The target is the ribonuclease P protein component from Helicobacter: MQSLKTKQDFDFVYKRGKRIYAKSFLIYVLKNQKQETFLGLSVSKKIGIACRRNQIKRRFRAICHLHQNKLQSLSLIIVPKIEILASSFSDLENDFLKCIKFFSKQQDF

The starting antibody Fv, its heavy (HC) and light (LC) chains each numbered sequentially, is: VH: QVQLQESGPGLVKPSETLSLTCTVSGFSISDDDWHWVRQAPGKGLEWLGVIQYDGRTKYNTPFTSRLTISVDTSKNQFSLKLSSVTAADTAVYYCARDEAFDFDHWGQGTLVTVSS VL: EIVLTQSPDFQSVTPKEKVTITCRASQSIEVGLHWYQQKPDQSPKLLIKHISHLASGIPSRFSGSGSGTDFTLTINSLEAEDAATYYCQQSDDYPWTFGQGTKLEIK

Backbone model:
Amino acid sequence: MQSLKTKQDFDFVYKRGKRIYAKSFLIYVLKNQKQETFLGLSVSKKIGIACRRNQIKRRFRAICHLHQNKLQSLSLIIVPKIEILASSFSDLENDFLKCIKFFSKQQDF
Amino acid sequence: QVQLQESGPGLVKPSETLSLTCTVSGFSISDDDWHWVRQAPGKGLEWLGVIQYDGRTKYNTPFTSRLTISVDTSKNQFSLKLSSVTAADTAVYYCARDEAFDFDHWGQGTLVTVSS
Amino acid sequence: EIVLTQSPDFQSVTPKEKVTITCRASQSIEVGLHWYQQKPDQSPKLLIKHISHLASGIPSRFSGSGSGTDFTLTINSLEAEDAATYYCQQSDDYPWTFGQGTKLEIK
């Protein structure tokens, strides 16, 4: 699993990725050609102070690591909403997996 | 901001080809997926098909042999051709933008009547 | 193919009342369940996207809920302008499908 690194990398996923709305975050999902998972985390300063934002980032990195086998060849950007402050790790994990399964069904048609 | 407008003949003879164009303004057609949906008079909505940003098409099962959706990026337009039409194809035809696997923008619709 | 069955087909309602419309899917829907409002001689208008998210500019009296095969559109305090036909739509699997519609009229 790799991070999205440059503004250009983020802009490409924002432009070409499909948006899927979960209860406490928005996710952009794009199929890539690299046999790798790329993860970007865009956490607004409106969510809270730096340590809180880093905690949110760590939770999504953990979720993506746990489920790497479902994320192969996907480039992702996760944009938390304010509602995430009331969400458990299990809630986020379940919602994330629903988004991935939904996207995968679109690709199989 | 984003506006969609259907155009084409309102009357088509049986067995001929129905041809419509959707003109998109306020957005680049090459950035999203674009759909056709129709509604027979007094009936519900029926999904016809999509042209995806990469040029791939997907058609609803009853239409796979008769429907062609194509794009013209230079004109910011996409089109529908439905061959061998019958009276059952009389409907209001809508074009729609697929932003997030939903239809967030629709054209105003154009009635196409199939009649001798 | 996922078949969407709405209930009821028709409902005559009094302003200020709570209205509930259901959409039942023949197969499980993960995320891609949406609701549209259509007034006579108008295009459909997106109300609720991704089960429960209000579309831009939609009044908060509209809400969506559900999971699996059972989904609900709720209008908490009906207004006269809400007289319309309502459709659920799924984009979880191709072909994409609509429910048959629910017509709301004002008493």
């Amino acid at each position: 699993m790799q991070s999205l690194k440059t503004k250009q990398d983020f802009d490409f996923v924002y432009k070409r990725g499909k948006r899927i709305y979960a209860k406490s975050f928005l996710i952009y999902v794009l199929k890539n050609q690299k046999q790798e998972t790329f993860l970007g985390l865009s956490v607004s300063k409106k969510i809270g102070i730096a340590c809180r934002r880093n905690q949110i980032k760590r939770r999504f990195r953990a979720i993506c690591h746990l489920h790497q086998n479902k994320l192969q060849s996907l480039s992702l950007i996760i944009v938390p909403k304010i509602e995430i402050l009331a969400s458990s790790f299990s809630d986020l994990e379940n919602d994330f997996l629903k988004c991935i399964k939904f996207f995968s069904k679109q690709q199989d048609f | 901001q984003v506006q969609l407008q259907e155009s084409g003949p309102g009357l088509v003879k049986p067995s001929e080809t129905l041809s419509l164009t959707c003109t998109v303004s306020g957005f680049s057609i090459s950035d999203d997926d674009w759909h056709w949906v129709r509604q027979a008079p007094g009936k519900g909505l029926e999904w016809l098909g999509v042209i995806q940003y990469d040029g791939r098409t997907k058609y609803n099962t009853p239409f796979t042999s008769r429907l062609t959706i194509s794009v013209d990026t230079s004109k910011n337009q996409f089109s529908l051709k439905l061959s061998s039409v019958t009276a059952a194809d009389t409907a209001v035809y809508y074009c729609a933008r697929d932003e997030a696997f939903d239809f967030d923008h629709w054209g105003q619709g154009t009635l196409v009547t199939v009649s001798s | 193919e996922i078949v969407l069955t709405q209930s009821p087909d028709f409902q005559s309602v009094t302003p200020k009342e709570k209205v509930t419309i259901t959409c039942r899917a023949s197969q499980s829907i993960e995320v891609g369940l949406h609701w549209y409002q259509q007034k006579p001689d108008q295009s459909p208008k997106l109300l609720i996207k991704h089960i429960s998210h209000l579309a831009s500019g939609i009044p908060s009296r509209f809400s969506g809920s559900g999971s699996g095969t059972d989904f609900t559109l709720t209008i908490n305090s009906l207004e006269a302008e809400d007289a319309a036909t309502y459709y659920c739509q799924q984009s979880d699997d191709y072909p994409w499908t609509f429910g048959q519609g629910t017509k709301l009229e004002i008493k």

All structures and binding effects here are computed estimates that experiments would have to confirm.

The first mutant changes HC lysine 58 and LC histidine 50 to leucine. The lysine hydrogen-bonds to the backbone of target Gln106 and touches Phe109, while the histidine lies against target Ile20 and Tyr21 and bonds to the latter's backbone. What these changes produce is far weaker predicted binding. No reliable complex emerges, possibly because leucine side chains can supply neither hydrogen bond.

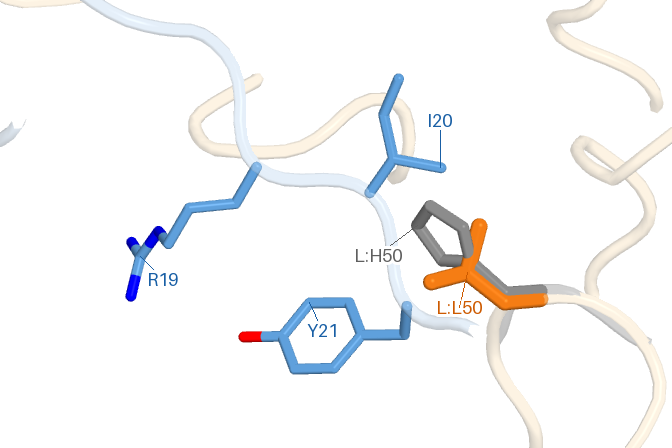
LC histidine 50 (gray) to leucine (orange), laid onto the starting pose, with target Arg19, Ile20 and Tyr21 in blue. Each close-up shows one of several predicted models, with close polar atoms joined by dashes; a bond that most other predictions lack is treated as absent in the text.

In CDR-H3, the next mutant changes HC alanine 100 to serine and HC phenylalanine 101 to asparagine. The alanine touches target Arg19 and Tyr21, and the phenylalanine sits among target Lys18, Ile20, Phe102 and Gln106. Taken together, the changes appear to favor modelled binding, and this mutant becomes the template for further changes. HC Ser100 hydrogen-bonds to the target's Arg19 backbone, and HC Asn101 to its Lys18 and Gln106. These bonds may outweigh a lost salt bridge from HC Asp98 to target Lys18, though neither change can be credited separately.

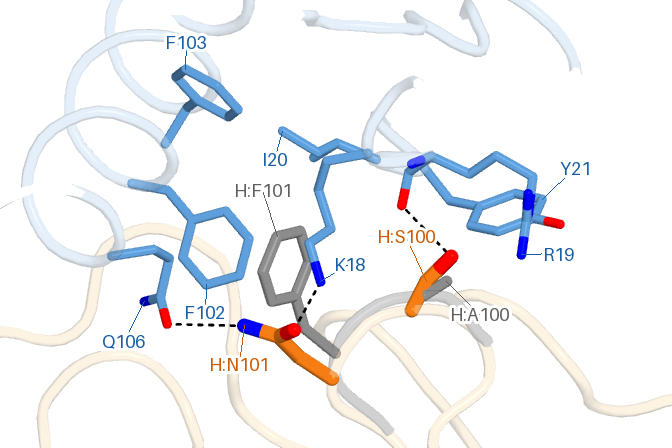
HC alanine 100 to serine and phenylalanine 101 to asparagine, with target Lys18, Arg19, Phe102 and Gln106.

HC asparagine 101 then returns to phenylalanine, alongside LC histidine 53 to phenylalanine and LC aspartate 92 to glutamate. The asparagine has the bonds just described, the histidine touches target Tyr21, and the aspartate pairs with target Lys105 while contacting Phe102 and Gln106. With these in place, the target is predicted to be engaged about as well as by the template, which stays. Both rings broaden their contacts and the glutamate keeps the salt bridge, but lost packing on target Arg16, Lys98 and Lys101 may cancel any gain.

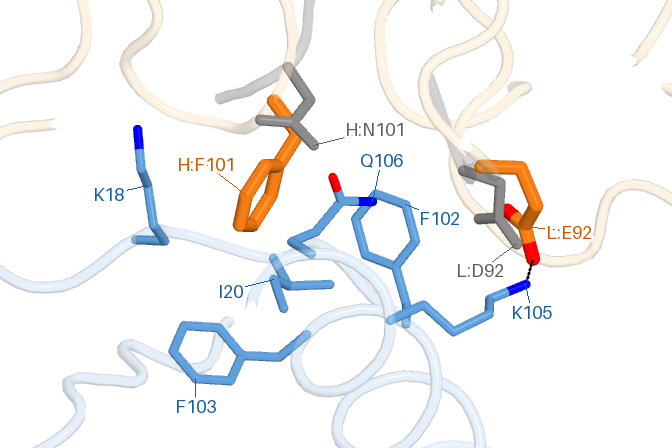
HC asparagine 101 to phenylalanine and LC aspartate 92 to glutamate, with target Ile20, Phe102, Lys105 and Gln106.

The same two phenylalanines, at HC 101 and LC 53, now accompany HC glutamate 99 to aspartate. That glutamate forms a salt bridge with target Arg19. Engineered into the template, the trio greatly loosens predicted binding. HC Asp99 only grazes target Lys18 and is probably too short to reach Arg19, although this mutant does not isolate its effect.

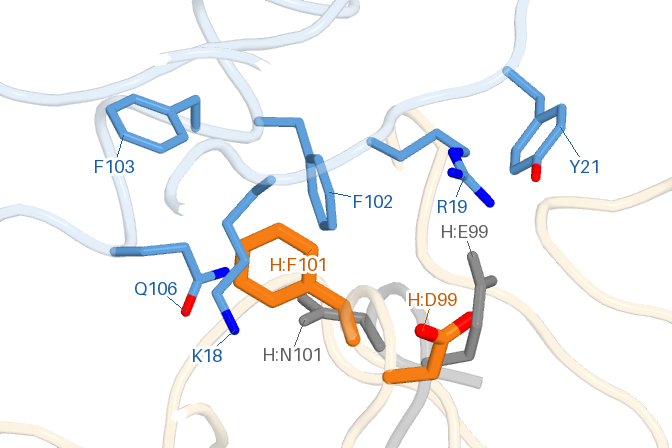
HC glutamate 99 to aspartate and asparagine 101 to phenylalanine, with target Lys18, Arg19 and Phe102.

In CDR-L3, LC serine 91 goes to threonine and LC aspartate 92 to leucine. Both bond to target Gln106 through their backbones, and the aspartate also pairs with target Lys105. Given these changes, binding is expected to be diminished. The backbone bonds survive and the leucine rests against the lysine, but the salt bridge is gone, suggesting that packing is a poor substitute for charge here.

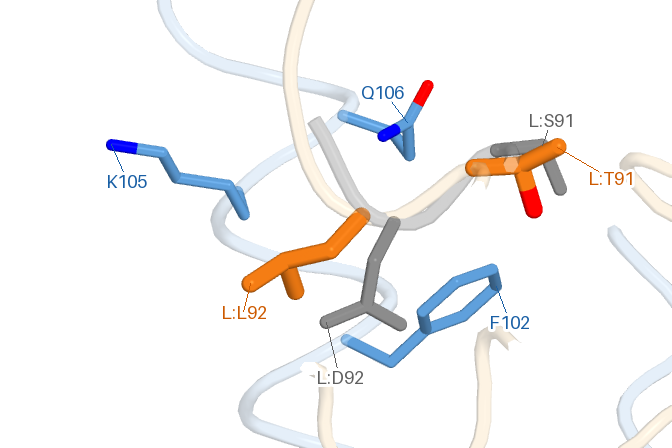
LC serine 91 to threonine and aspartate 92 to leucine, with target Phe102, Lys105 and Gln106.

Another mutant combines LC glutamate 30 to tryptophan, LC lysine 49 to aspartate and LC aspartate 93 to tyrosine. On the target, the glutamate pairs with Lys101 and touches Lys98, the lysine meets Tyr21, and the aspartate meets Lys105. The computed effect is strongly unfavorable for binding. The antibody cannot be placed with confidence, plausibly because two acids have been taken away from a lysine-rich target helix.

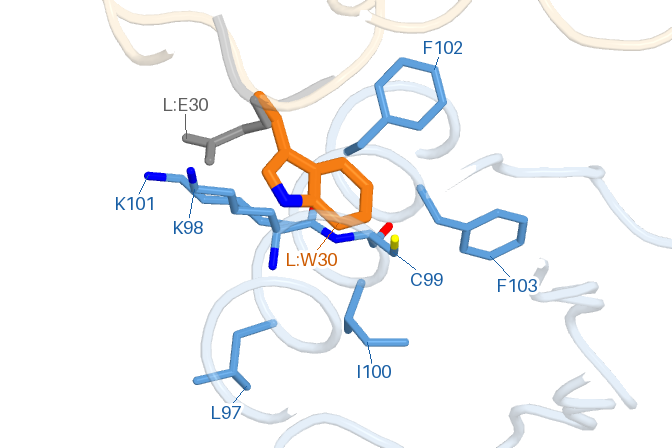
LC glutamate 30 to tryptophan, laid onto the template's pose, with target Lys98, Lys101 and Phe102.

Next come HC serine 100 to leucine and LC aspartate 93 to histidine, replacing partners of target Arg19 and Lys105, respectively. What this pair produces is much weaker modelled binding, with no dependable pose. Leucine lacks the serine's hydroxyl and may crowd the target backbone, though losing the acid could also contribute.

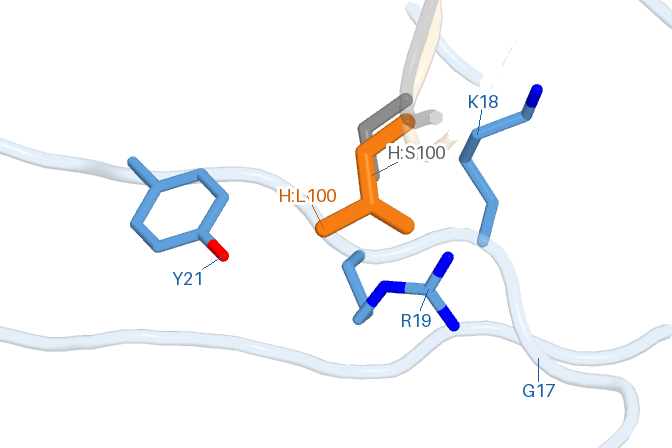
HC serine 100 to leucine, laid onto the template's pose, with target Lys18, Arg19 and Tyr21.

LC tyrosine 94, which rests against target Phe109, is changed to phenylalanine. Taken on its own, this appears to favor predicted binding, and the mutant becomes the template. The contacts do not explain why: the new ring merely brushes target Gln106, and some packing elsewhere disappears.

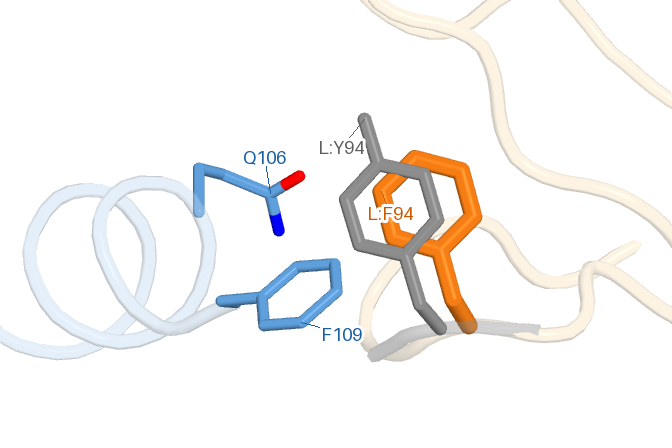
LC tyrosine 94 to phenylalanine, with target Gln106 and Phe109.

On this template, HC asparagine 101 to phenylalanine is tried alone. The asparagine hydrogen-bonds to target Lys18 and Gln106 and touches Phe102. With the ring in place, the target is predicted to be engaged far worse than by the template. The pose shifts, HC Phe101 only skims target Arg19, and HC Ser100 loses its hydrogen bond. In this background, the asparagine's polar contacts seem to hold the loop in register.

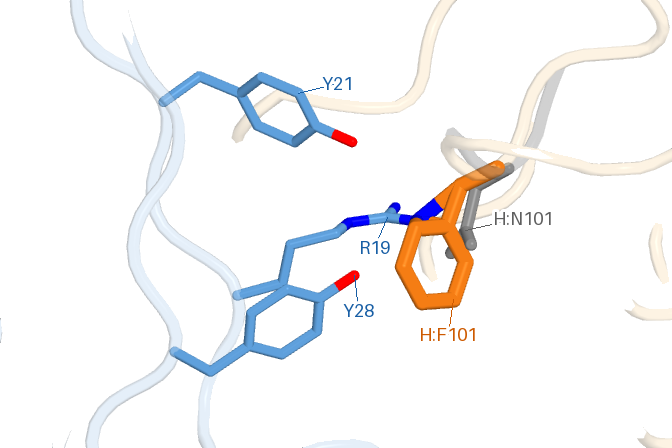
HC asparagine 101 to phenylalanine, the template laid onto the new pose, with target Arg19, Tyr21 and Tyr28.

LC valine 31 to proline alters a CDR-L1 residue nestled among target Ile20, Lys98, Cys99 and Phe102. Engineered into the template, it sharply loosens computed binding. Of those contacts the proline keeps only Phe102, despite new salt bridges from the HC elsewhere. It probably fills this largely nonpolar patch poorly and may distort the loop.

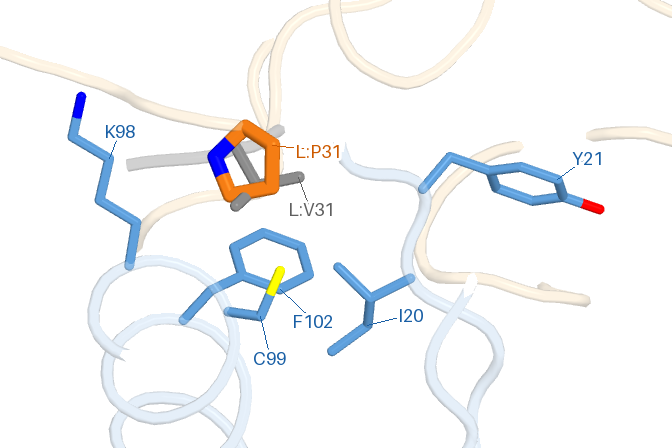
LC valine 31 to proline, with target Ile20, Lys98, Cys99 and Phe102.

HC glutamate 99 to isoleucine is then combined with HC asparagine 101 to phenylalanine and LC aspartate 92 to glutamate. The original acids pair with target Arg19 and Lys105, and the asparagine bonds to target Lys18 and Gln106. Given all three, expected binding is essentially unaltered, so the template stays. HC Ile99 lies against target Arg19 with a backbone-to-backbone hydrogen bond, HC Phe101 settles against target Ile20, Phe102 and Phe103, and LC Glu92 keeps the salt bridge. Its companions apparently offset the phenylalanine's cost.

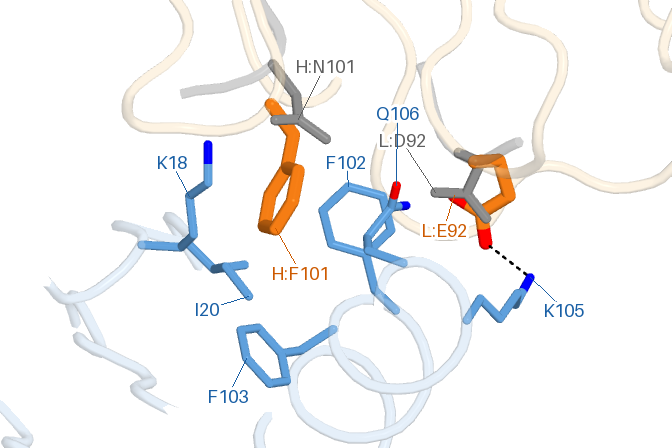
HC asparagine 101 to phenylalanine and LC aspartate 92 to glutamate, with target Ile20, Phe102, Phe103 and Lys105.

HC glutamate 99 to isoleucine is also tested singly, replacing the charged partner of target Arg19. The predicted effect is unfavorable for binding. Here the isoleucine hardly reaches the arginine, and neighboring HC Ser100 loses its bond to the target backbone, so the salt bridge may help seat this stretch of loop.

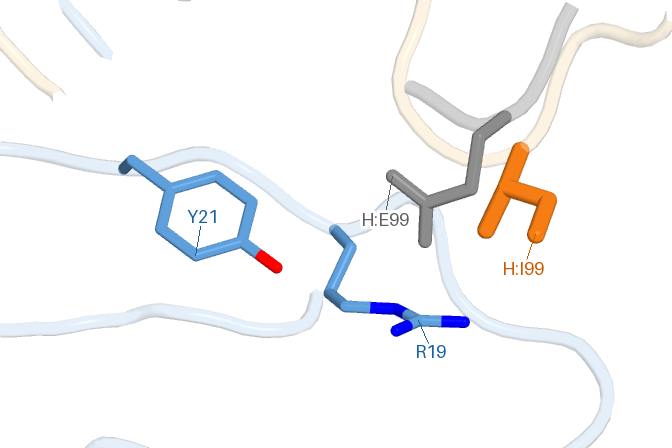
HC glutamate 99 to isoleucine, with target Arg19 and Tyr21.

The following mutant changes HC glutamine 52 to alanine, HC asparagine 101 to phenylalanine and LC phenylalanine 94 back to tyrosine. The glutamine has no consistent target contact, the asparagine bonds to target Lys18 and Gln106, and the LC phenylalanine brushes that Gln106. What the combination produces is tighter predicted binding, making it the new template. Target Phe109 now meets HC Val50, HC Ala52, HC Arg56 and LC Tyr94, while HC Phe101 sits among target Lys18, Ile20, Phe102, Phe103 and Gln106. Trimming the glutamine plausibly opens room for Phe109, but that change is never tested alone.

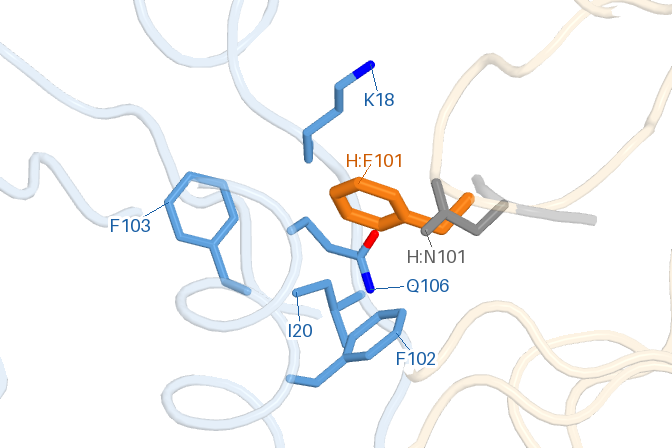
HC asparagine 101 to phenylalanine, with target Lys18, Ile20, Phe102, Phe103 and Gln106.

HC serine 100 to threonine comes next, with LC glycine 32 and LC tyrosine 94 both changed to alanine. The serine bonds to the backbone of target Arg19, the glycine grazes target Phe102, and the tyrosine flanks target Phe109. Taken as a set, these appear to disfavor modelled binding heavily. No trustworthy pose remains to inspect, but added bulk at two small positions and the loss of a ring could each contribute.

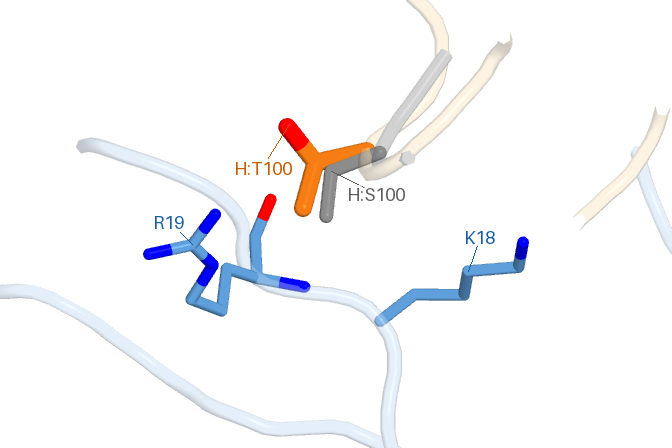
HC serine 100 to threonine, laid onto the template's pose, with target Lys18 and Arg19.

Another mutant changes HC arginine 56 to methionine, HC lysine 58 to phenylalanine and HC serine 100 to tryptophan. The first two lie against target Phe109, and the serine against target Arg19. With these in place, predicted engagement is far worse than the template's, and the placement is uncertain. Tryptophan may be much too large for the serine's site, though the CDR-H2 changes could share the blame.

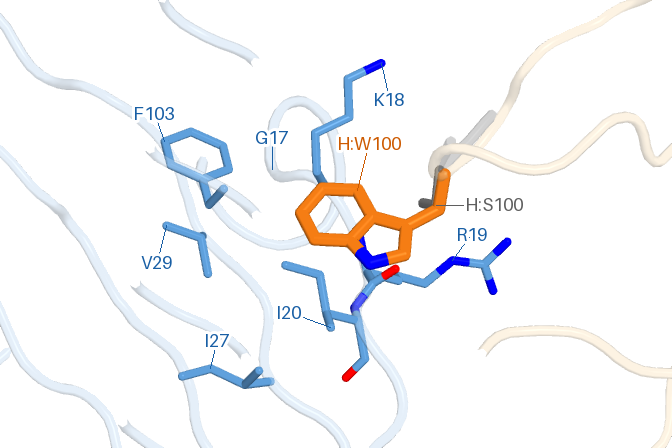
HC serine 100 to tryptophan, laid onto the template's pose, with target Lys18, Arg19 and Ile20.

HC lysine 58 to aspartate is paired with LC histidine 53 to phenylalanine, at residues touching target Phe109 and Tyr21, respectively. Engineered into the template, the pair drastically loosens computed binding and leaves no convincing complex. Since LC Phe53 was tolerated in one earlier combination, suspicion leans toward the aspartate, which offers target Phe109 a short, charged group in place of a long aliphatic stem.

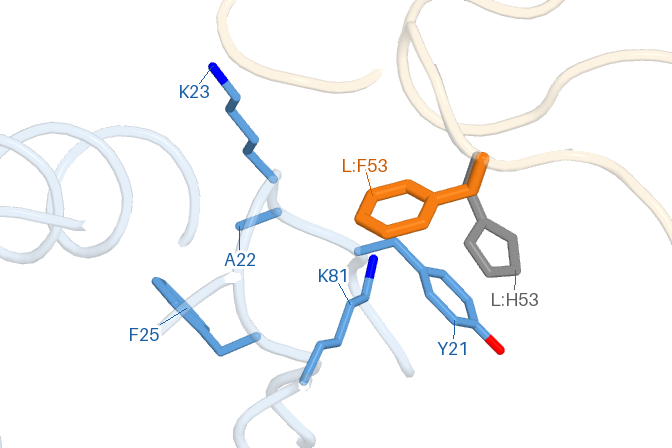
LC histidine 53 to phenylalanine, laid onto the template's pose, with target Tyr21, Ala22 and Lys23.

HC serine 100 to threonine is now made alone, at the hydrogen bond to the target's Arg19 backbone. Given this change, binding is expected to be diminished. The threonine still touches the arginine but loses the bond, and HC Phe101 slips off target Phe103. The extra methyl probably keeps the hydroxyl from lining up.

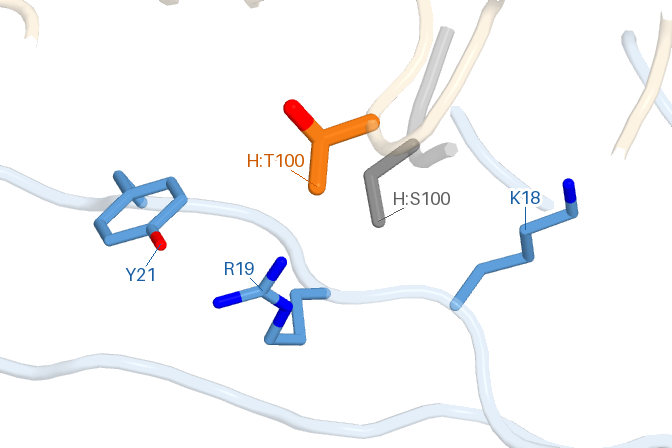
HC serine 100 to threonine, with target Lys18, Arg19 and Tyr21.

HC aspartate 33 to asparagine neutralizes a CDR-H1 residue paired with target Lys18. The computed effect is about neutral for binding, and the template is kept. The asparagine makes no lasting target contact, which suggests that this salt bridge contributes little.

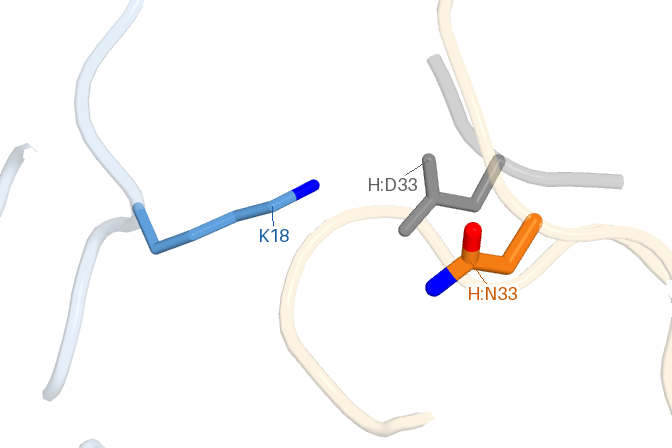
HC aspartate 33 to asparagine, with target Lys18.

The best design overall is the thirteenth mutant, predicted to bind far better than the start. Its net changes are HC glutamine 52 to alanine and HC alanine 100 to serine: VH: QVQLQESGPGLVKPSETLSLTCTVSGFSISDDDWHWVRQAPGKGLEWLGVIAYDGRTKYNTPFTSRLTISVDTSKNQFSLKLSSVTAADTAVYYCARDESFDFDHWGQGTLVTVSS VL: EIVLTQSPDFQSVTPKEKVTITCRASQSIEVGLHWYQQKPDQSPKLLIKHISHLASGIPSRFSGSGSGTDFTLTINSLEAEDAATYYCQQSDDYPWTFGQGTKLEIK

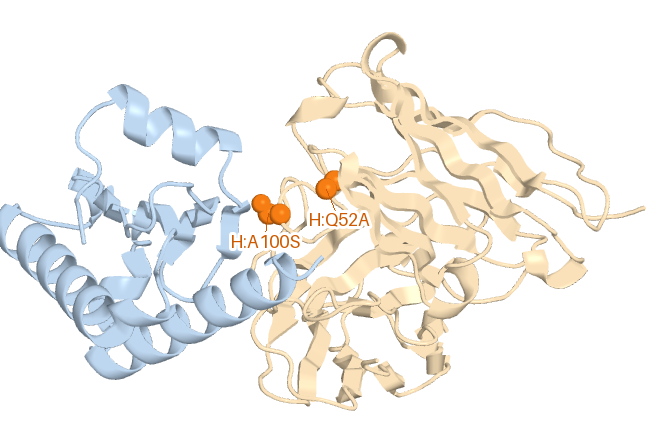
The whole final complex, with the target pale blue, the antibody pale orange and side chains differing from the start as orange spheres.

Along the target strand from Lys18 to Tyr21, the predictions favor a small hydrogen-bonding serine at HC 100 and a glutamate at HC 99 long enough to reach target Arg19, with LC His50 retained against the backbone. On the nonpolar patch around target Ile20 and Phe102, they favor valine at LC 31 and either phenylalanine or asparagine at HC 101, depending on the rest of the design. Target Phe109 is best accommodated by a small HC Ala52 surrounded by HC Val50, HC Arg56, HC Lys58 and an aromatic residue at LC 94. Acids at LC 30 and LC 92 suit target Lys101 and Lys105, whereas the acid at HC 33 looks dispensable.

The predictions argue against residues larger than serine at HC 100, proline at LC 31 and isoleucine alone at HC 99. Less certainly, because the changes came in groups, they also disfavor shortening HC Glu99, replacing HC Lys58 and stripping the LC acids that face the target helix.